# Fitting a minibinder to a bacterial histidine kinase

The binder covers a surface of a bacterial histidine kinase where helices, strands and loops present many nonpolar side chains, mixed with polar groups and lysines. All structures here are computed, and each binding change reflects a model's assessment of the interface rather than a measurement.

Target sequence: MLATLQHHASAINWQQLLSEIISSFDCTTGTIHFLDKDSGMLKLKAQQGIPEFLVPKLSEIPIGKGMAGIAAERKEPVEMCNLQTDNSGVARPAAKETKVEGSIAVPMLLKGNLYGTLGIAKPVPYDFTKEEQNSLMQIGEEMSRYIQEHATAGSSSV

Starting binder, 79 residues: SEEEADEARYLSARQLRRHFAQMRRRAAEAGGLEALKFDLRAFLTILSMKDLSGHFRSEEAEREFERVLRDFTEEVFSQ

Predicted structure:
């Protein structure tokens, strides 16, 4: 289990947690989005490696749109290669020509309930193994448990 | 201003050119061409993770963005 999840019982540094996840999977880029139940949108909580001019475009993501939105909708891991039919025709010419990335988004689930999404990427061709996908899902579950427990303990009724 | 509101709402080739200029400056300061190629691959990876449709003011703006992206990518990776 990542050190941040084990040692921060009262408050978690989500940016630090994301950095630890990225490093653990030899990635360079990542995002954490929380599900905002009032709006139904995934809202950006932490990010690493995203150019500043793109960050506003990632701040709120509808369920079903993009890798994060599709992972949330399907409640299962989504890789770029698995996304071709669902985001068909959106592959940009430069990305098509280079085939330069390994990327995955996983839903943060606890007992079937969605709490957000976790996305990571590296700028080399890479298919995440089943074991890596399962690890990401387990991390997402622990993140969800933390969110639930701290919402309950710290004023869950508001 | 109206231009600041547009840049907050829509992607543009101007933003992309600015980003590429910054990328070249950082590579010139450290790592040279190999750092530039790595950073460009990382940027292309980010673009592949995001559905950018609907984030442009017009089809013309989108085509210009894609042209600038293609031209820079070809220039850098051909070296």
């Amino acid at each position: 289990m990542l050190a941040t999840l084990q040692h921060h019982a009262s408050a978690i540094n989500w940016q630090q947690l994301l950095s630890e996840i990225i490093s653990s999977f030899d990635c360079t880029t990542g995002t954490i989005h929380f599900l905002d139940k009032d709006s139904g949108m995934l809202k950006l909580k932490a990010q690493q490696g995203i150019p500043e001019f793109l960050v506003p475009k990632l701040s709120e993501i509808p369920i079903g749109k993009g890798m994060a939105g599709i992972a949330a909708e399907r409640k299962e891991p989504v890789e770029m290669c698995n996304l071709q039919t669902d985001n068909s025709g959106v592959a940009r010419p430069a990305a098509k020509e280079t085939k330069v990335e390994g990327s995955i988004a996983v839903p943060m689930l606890l007992k079937g309930n969605l709490y957000g999404t976790l996305g990571i990427a590296k700028p080399v061709p890479y298919d995440f193994t089943k074991e890596e996908q399962n690890s990401l899902m387990q991390i997402g579950e622990e993140m969800s448990r933390y969110i639930q427990e701290h919402a309950t303990a710290g004023s869950s009724s508001v | 201003s109206e231009e600041e509101a547009d840049e907050a709402r829509y992607l543009s080739a101007r933003q992309l050119r600015r980003h590429f200029a910054q990328m070249r400056r950082r590579a010139a300061e450290a790592g040279g061409l190999e750092a530039l190629k790595f950073d460009l691959r990382a940027f292309l990876t980010i673009l592949s993770m995001k559905d950018l449709s609907g984030h442009f003011r017009s089809e013309e703006a989108e085509r210009e963005f894609e042209r600038v992206l293609r031209d820079f990518t070809e220039e850098v990776f051909s070296q």

The binder's third helix supplies much of the contact, reaching target residues Ile50, Leu54, Met67 and Pro123. Every swap below is in the binder, and each variant is built on the running best, initially the starting design.

## The third helix

Binder Ala42 rests on target Pro123, and binder Met49 on target Met67. After Ala42Leu and Met49Gln, does the binder attach better?

No, it is predicted to attach far less well. Gln49 keeps its partner and forms hydrogen bonds with target Ser103 and the Met67 backbone, but Leu42 only grazes target Thr28 and Thr29. The new bonds may not repay the lost nonpolar fit.

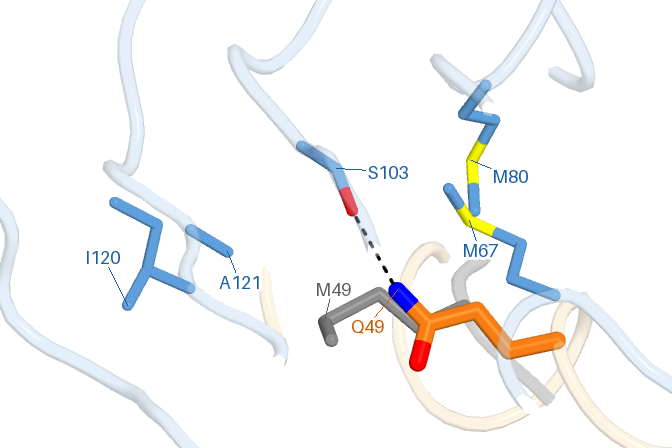
Met49Gln near target Met67 and Ser103, with the old side chain gray, the new one orange and target residues blue. Dashes in these pictures mark polar contacts in a single prediction; the text goes by what most predictions agree on, which may be fewer bonds.

Binder Phe43 lies against target Pro51, Phe53 and Leu54, while binder Ala42 meets target Pro123. With Ala42Phe and Phe43His, is binding tightened or loosened?

Greatly loosened, by the look of the prediction. The model cannot place the binder reliably. Crowding at 42 or added polarity against a greasy patch could be responsible.

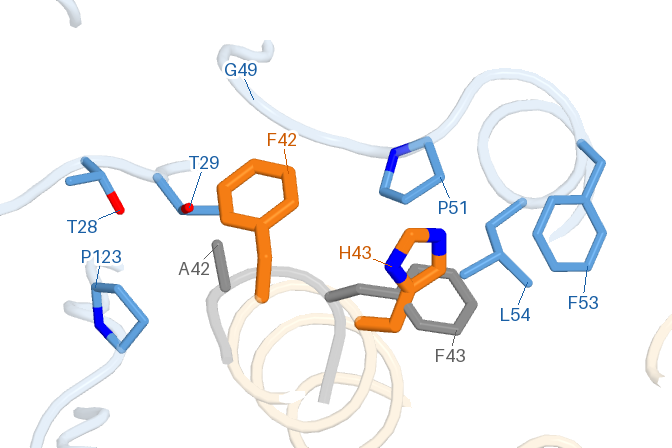
Phe43His and Ala42Phe beside target Pro51, Phe53, Leu54 and Pro123.

Binder Thr45 touches target Glu101, and binder Ser48 skims target Met80 and Glu101. Imagine a variant with Thr45Ile and Ser48Glu: how would its affinity compare?

Predicted affinity is much lower, and the pose is uncertain. Glu48 might be repelled by target Glu101, though the swaps cannot be judged separately.

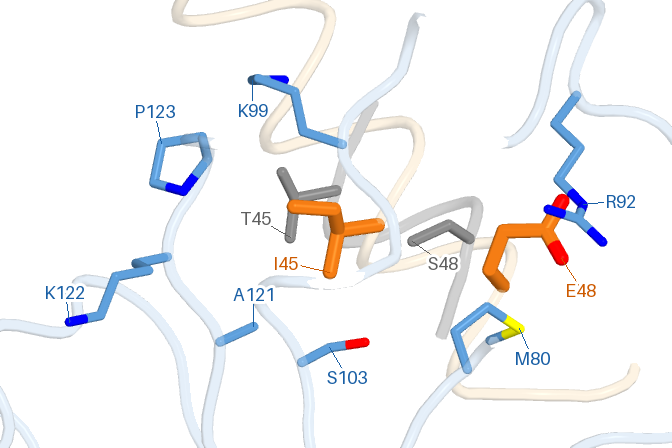
Ser48Glu and Thr45Ile near target Met80, Ala121 and Pro123.

Does the binder attach better if the same residues, near target Glu101 and Met80, undergo Thr45Val and Ser48Leu?

Yes, it is predicted to attach better, and both swaps join the running best. Val45 stays against target Glu101, Leu48 reaches target Met80 and Thr98, and binder Leu44 gains target Ala94. Leucine probably covers nonpolar surface that serine is too short to reach.

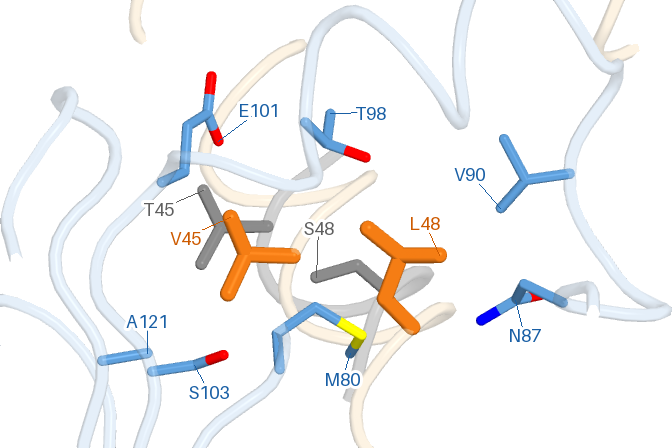
Thr45Val and Ser48Leu with target Met80, Thr98 and Glu101.

## The third helix and its surroundings

Binder Tyr10 brushes target Lys57, and binder Phe38 covers target Thr28 and Pro123. Do Tyr10Phe and Phe38Arg tighten or loosen binding?

They loosen it in the model. Phe10 remains peripheral, Arg38 finds no lasting partner, and binder Ala42 loses target Pro123. Removing the aromatic ring from the proline is a likely cost.

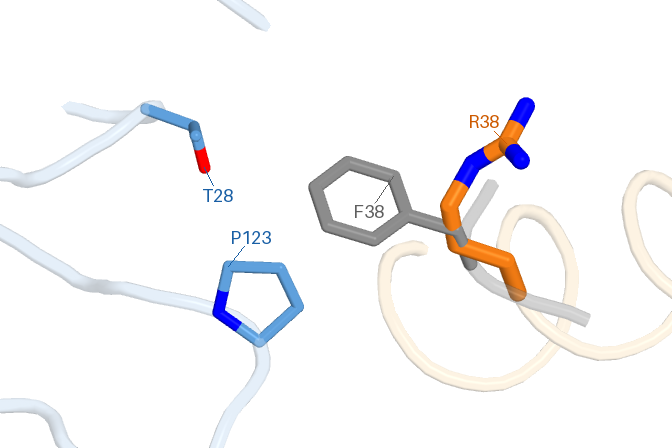
Phe38Arg beside target Thr28 and Pro123.

Binder Ala8 hydrogen-bonds through its backbone to target Lys57, and binder Asp51 leans on target Lys65. How would affinity compare with Ala8Ser and Asp51His?

It is predicted to be far lower, with no dependable pose. Losing a negative charge beside the lysine may contribute.

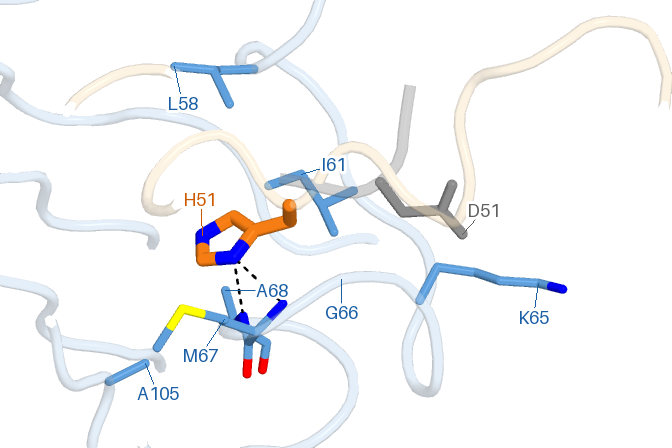
Asp51His near target Lys65, Gly66 and Met67.

Is attachment better after Ala42Val and Asp51Glu, which enlarge the residues touching target Pro123 and Lys65?

No, modelled attachment is much poorer. Val42 retains target Pro123, but Glu51 only skims target Lys65 and Gly66. Binder Phe38 and Leu44 lose target Thr28 and Ala94, respectively. Since charge is preserved, size seems to matter at one or both sites.

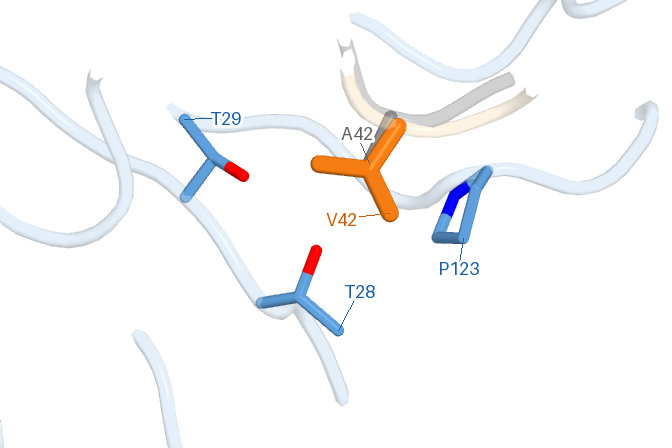
Ala42Val with target Thr28, Thr29 and Pro123.

Binder Leu11 nestles among target Phe53, Leu54 and Lys57. Does Leu11Phe, together with Ala42His at target Pro123, tighten or loosen binding?

Predicted binding loosens sharply, and placement becomes unreliable. Either ring may be too bulky for its site.

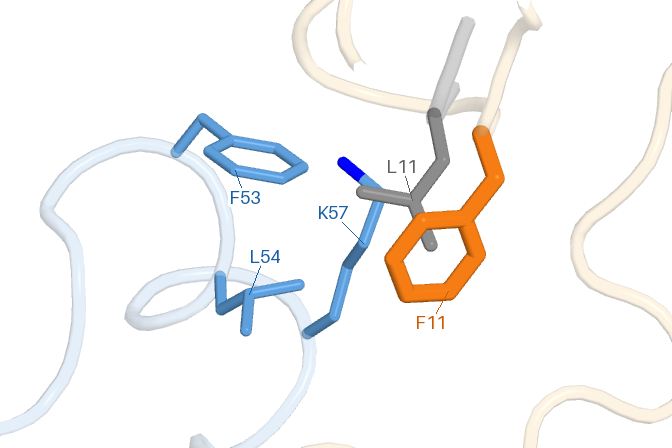
Leu11Phe among target Phe53, Leu54 and Lys57.

## The fourth helix and partner sites

Binder Arg41 contacts target Pro123, and binder Leu69 contacts target Val90. What affinity would a version with Arg41Tyr and Leu69Phe have?

A much lower one is predicted. Rigid rings might fit poorly here, but there is no trustworthy pose to show it.

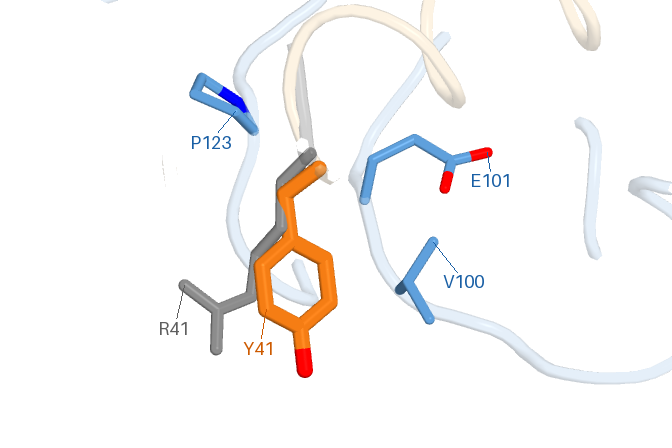
Arg41Tyr near target Val100, Glu101 and Pro123.

Binder Gln15 rests against target Phe53, while binder Glu66 grazes target Ser88. Does the binder attach better after Gln15Ile and Glu66Asn?

No, it is expected to attach far less well, and its position is unresolved. Asparagine suits helices less than glutamate does, which is one possible cause.

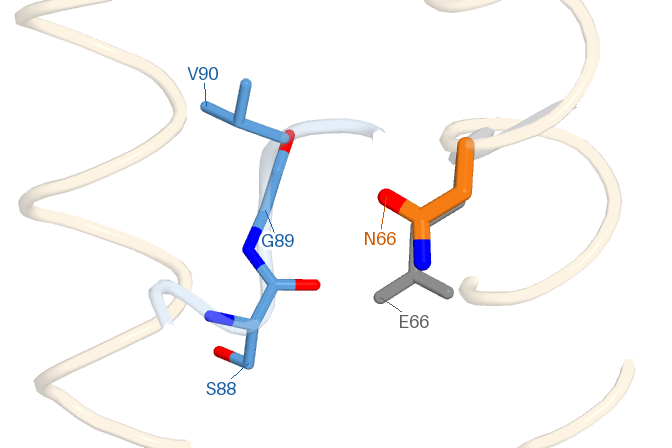
Glu66Asn, overlaid on the earlier design's pose, near target Ser88 and Val90.

Binder Leu48 covers target Met80 and Thr98, and binder Phe65 scarcely reaches target Phe53. With Leu48Pro and Phe65Ser, is binding tighter or looser?

Far looser, the model suggests. Neither new residue holds a contact, and the binder shifts. Its Val45 gains target Ala121, but its Leu11, Leu44 and Met49 lose target Leu54, Ala94 and Met67, respectively. Proline probably distorts the third helix as well as removing leucine's reach.

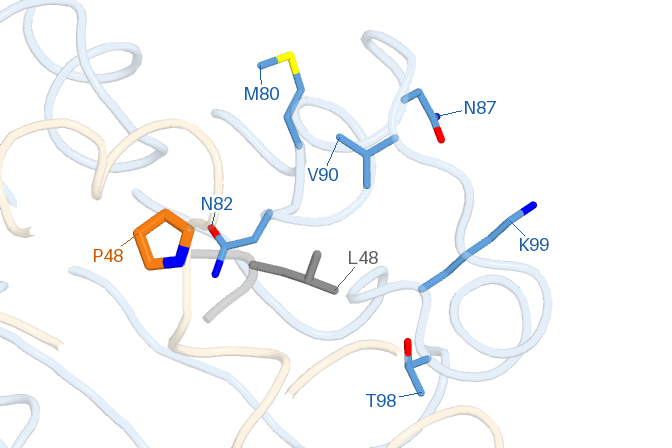
Leu48Pro beside target Met80 and Thr98.

Binder Tyr10 and Glu66 lightly touch target Lys57 and Ser88, respectively. How would affinity compare after Tyr10Leu and Glu66Val?

Computed affinity is much lower, with no clear placement. Such faint original contacts do not explain the drop.

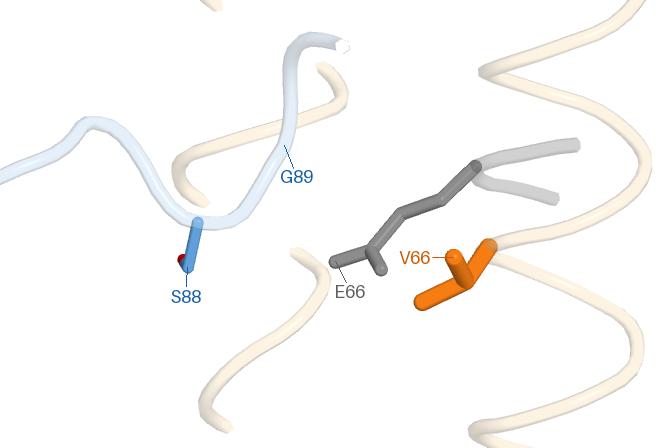
Glu66Val, overlaid on the earlier design's pose, near target Ser88 and Gly89.

Binder Ser53 has no regular partner, whereas binder Leu69 meets target Val90. Do Ser53Gln and Leu69Glu improve attachment?

No, predicted attachment is far weaker and the pose doubtful. A charged side chain plausibly suits the nonpolar valine poorly.

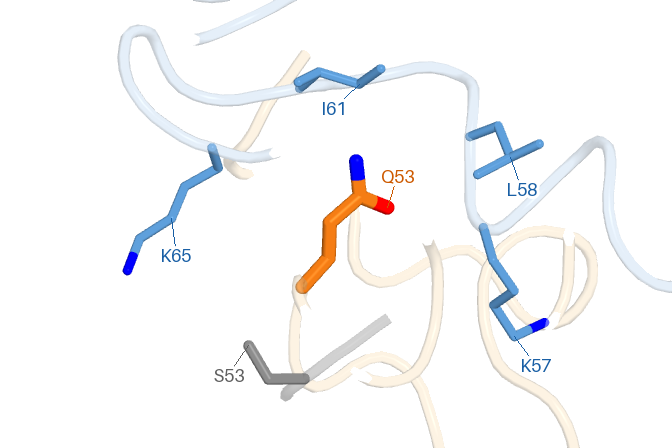
Ser53Gln, overlaid on the earlier design's pose, near target Lys57, Leu58 and Lys65.

Binder Ile46 sits against target Thr29 and Ile50, and binder Glu66 skirts target Ser88. Do Ile46Arg and Glu66Ile tighten or loosen binding?

They loosen modelled binding greatly, leaving the arrangement uncertain. Burying arginine's charge could be costly, although every variant altering Glu66 also fares badly.

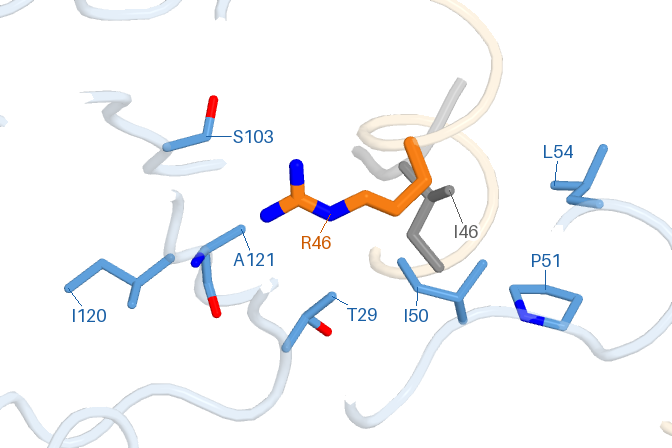
Ile46Arg among target Thr29, Ile50 and Ile120.

## The loops and neighbouring helices

Binder Tyr10 brushes target Lys57, and binder Lys50 lies along target Leu58. Imagine a variant with Tyr10Phe and Lys50Phe: how would its affinity compare?

Predicted affinity is much higher, and both swaps enter the running best. Phe50 contacts target Leu58 and Ile61, while Phe10 stays marginal. Binder Leu69 replaces binder Leu44 against target Ala94. An aromatic ring probably suits the leucine and isoleucine better than lysine does, though Lys50Phe is never tested alone.

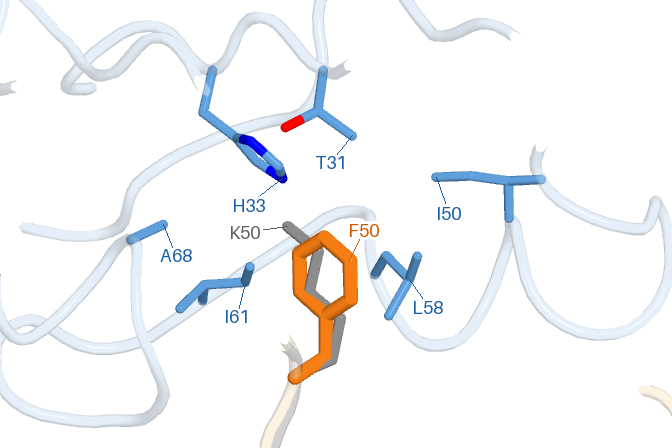
Lys50Phe with target Ile50, Leu58 and Ile61.

Binder Val45 now touches target Val100 and Pro123, while binder His55 rests on target Lys57 and hydrogen-bonds to its backbone. Is attachment better after Val45Met and His55Trp?

No, it is predicted to be about as before, so neither swap is kept. Met45 adds target Thr29, Ala121 and Lys122, and binder Ile46 gains target Pro51. Trp55 stays against the lysine but loses the hydrogen bond, perhaps cancelling those gains.

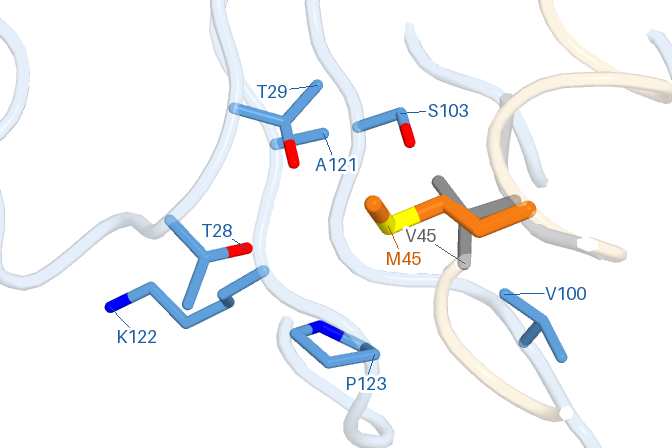
Val45Met among target Thr29, Val100, Ala121 and Pro123.

Binder Glu7 grazes target Lys57, and binder Leu44 meets target Thr98. With Glu7Gly and Leu44Ile, is binding tightened or loosened?

Seemingly neither in the prediction, so the running best stands. Gly7 has no stable contact, while Ile44 adds target Ala94, Ala95 and Val100. Binder Arg41 and Arg70 gain target Pro123 and Pro93, respectively. Glycine's flexibility in a helix may offset the extra packing.

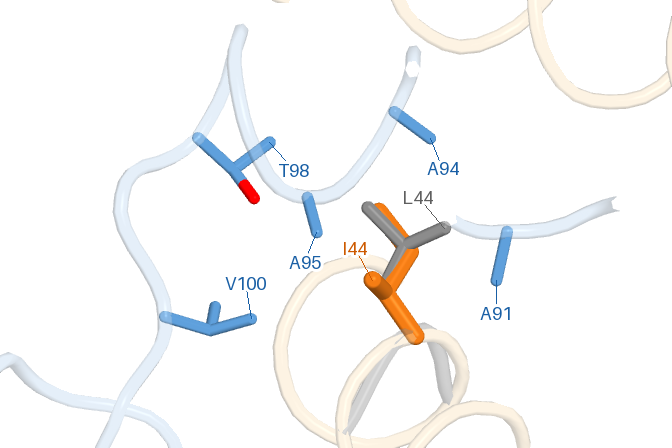
Leu44Ile beside target Ala94, Ala95, Thr98 and Val100.

## The whole interface

The best design overall carries Tyr10Phe, Thr45Val, Ser48Leu and Lys50Phe. It is predicted to bind far better than the start, with a confidently modelled interface.

Final sequence: SEEEADEARFLSARQLRRHFAQMRRRAAEAGGLEALKFDLRAFLVILLMFDLSGHFRSEEAEREFERVLRDFTEEVFSQ

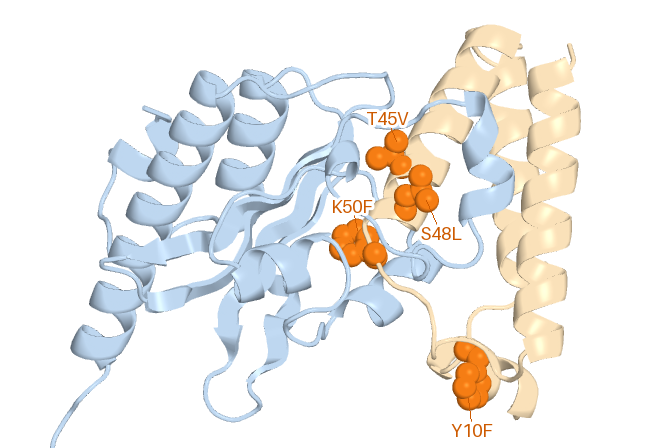
The final complex, with the target pale blue, the binder pale orange and side chains that differ from the start as orange spheres.

What does this target want from a binder? The predictions favor a largely nonpolar face on the third helix and the following loop. Binder Phe38 and a small Ala42 meet target Pro123, binder Phe43 meets target Pro51 and Phe53, and binder Ile46 meets target Ile50. They also favor leucine at 48 against target Met80, methionine at 49 against target Met67, and an aromatic ring at 50 against target Leu58 and Ile61. Either valine or methionine appears acceptable at 45. Around this core, binder Leu11 and Leu69 extend the nonpolar contact, and binder Asp51 sits beside target Lys65.

Because swaps come in pairs, individual preferences remain inferences. The predictions discourage enlarging Ala42, putting charge at 38, 46, 48 or 69, introducing proline into the third helix, and replacing the binder's Asp51 or Glu66. Extra contact alone does not guarantee better predicted binding.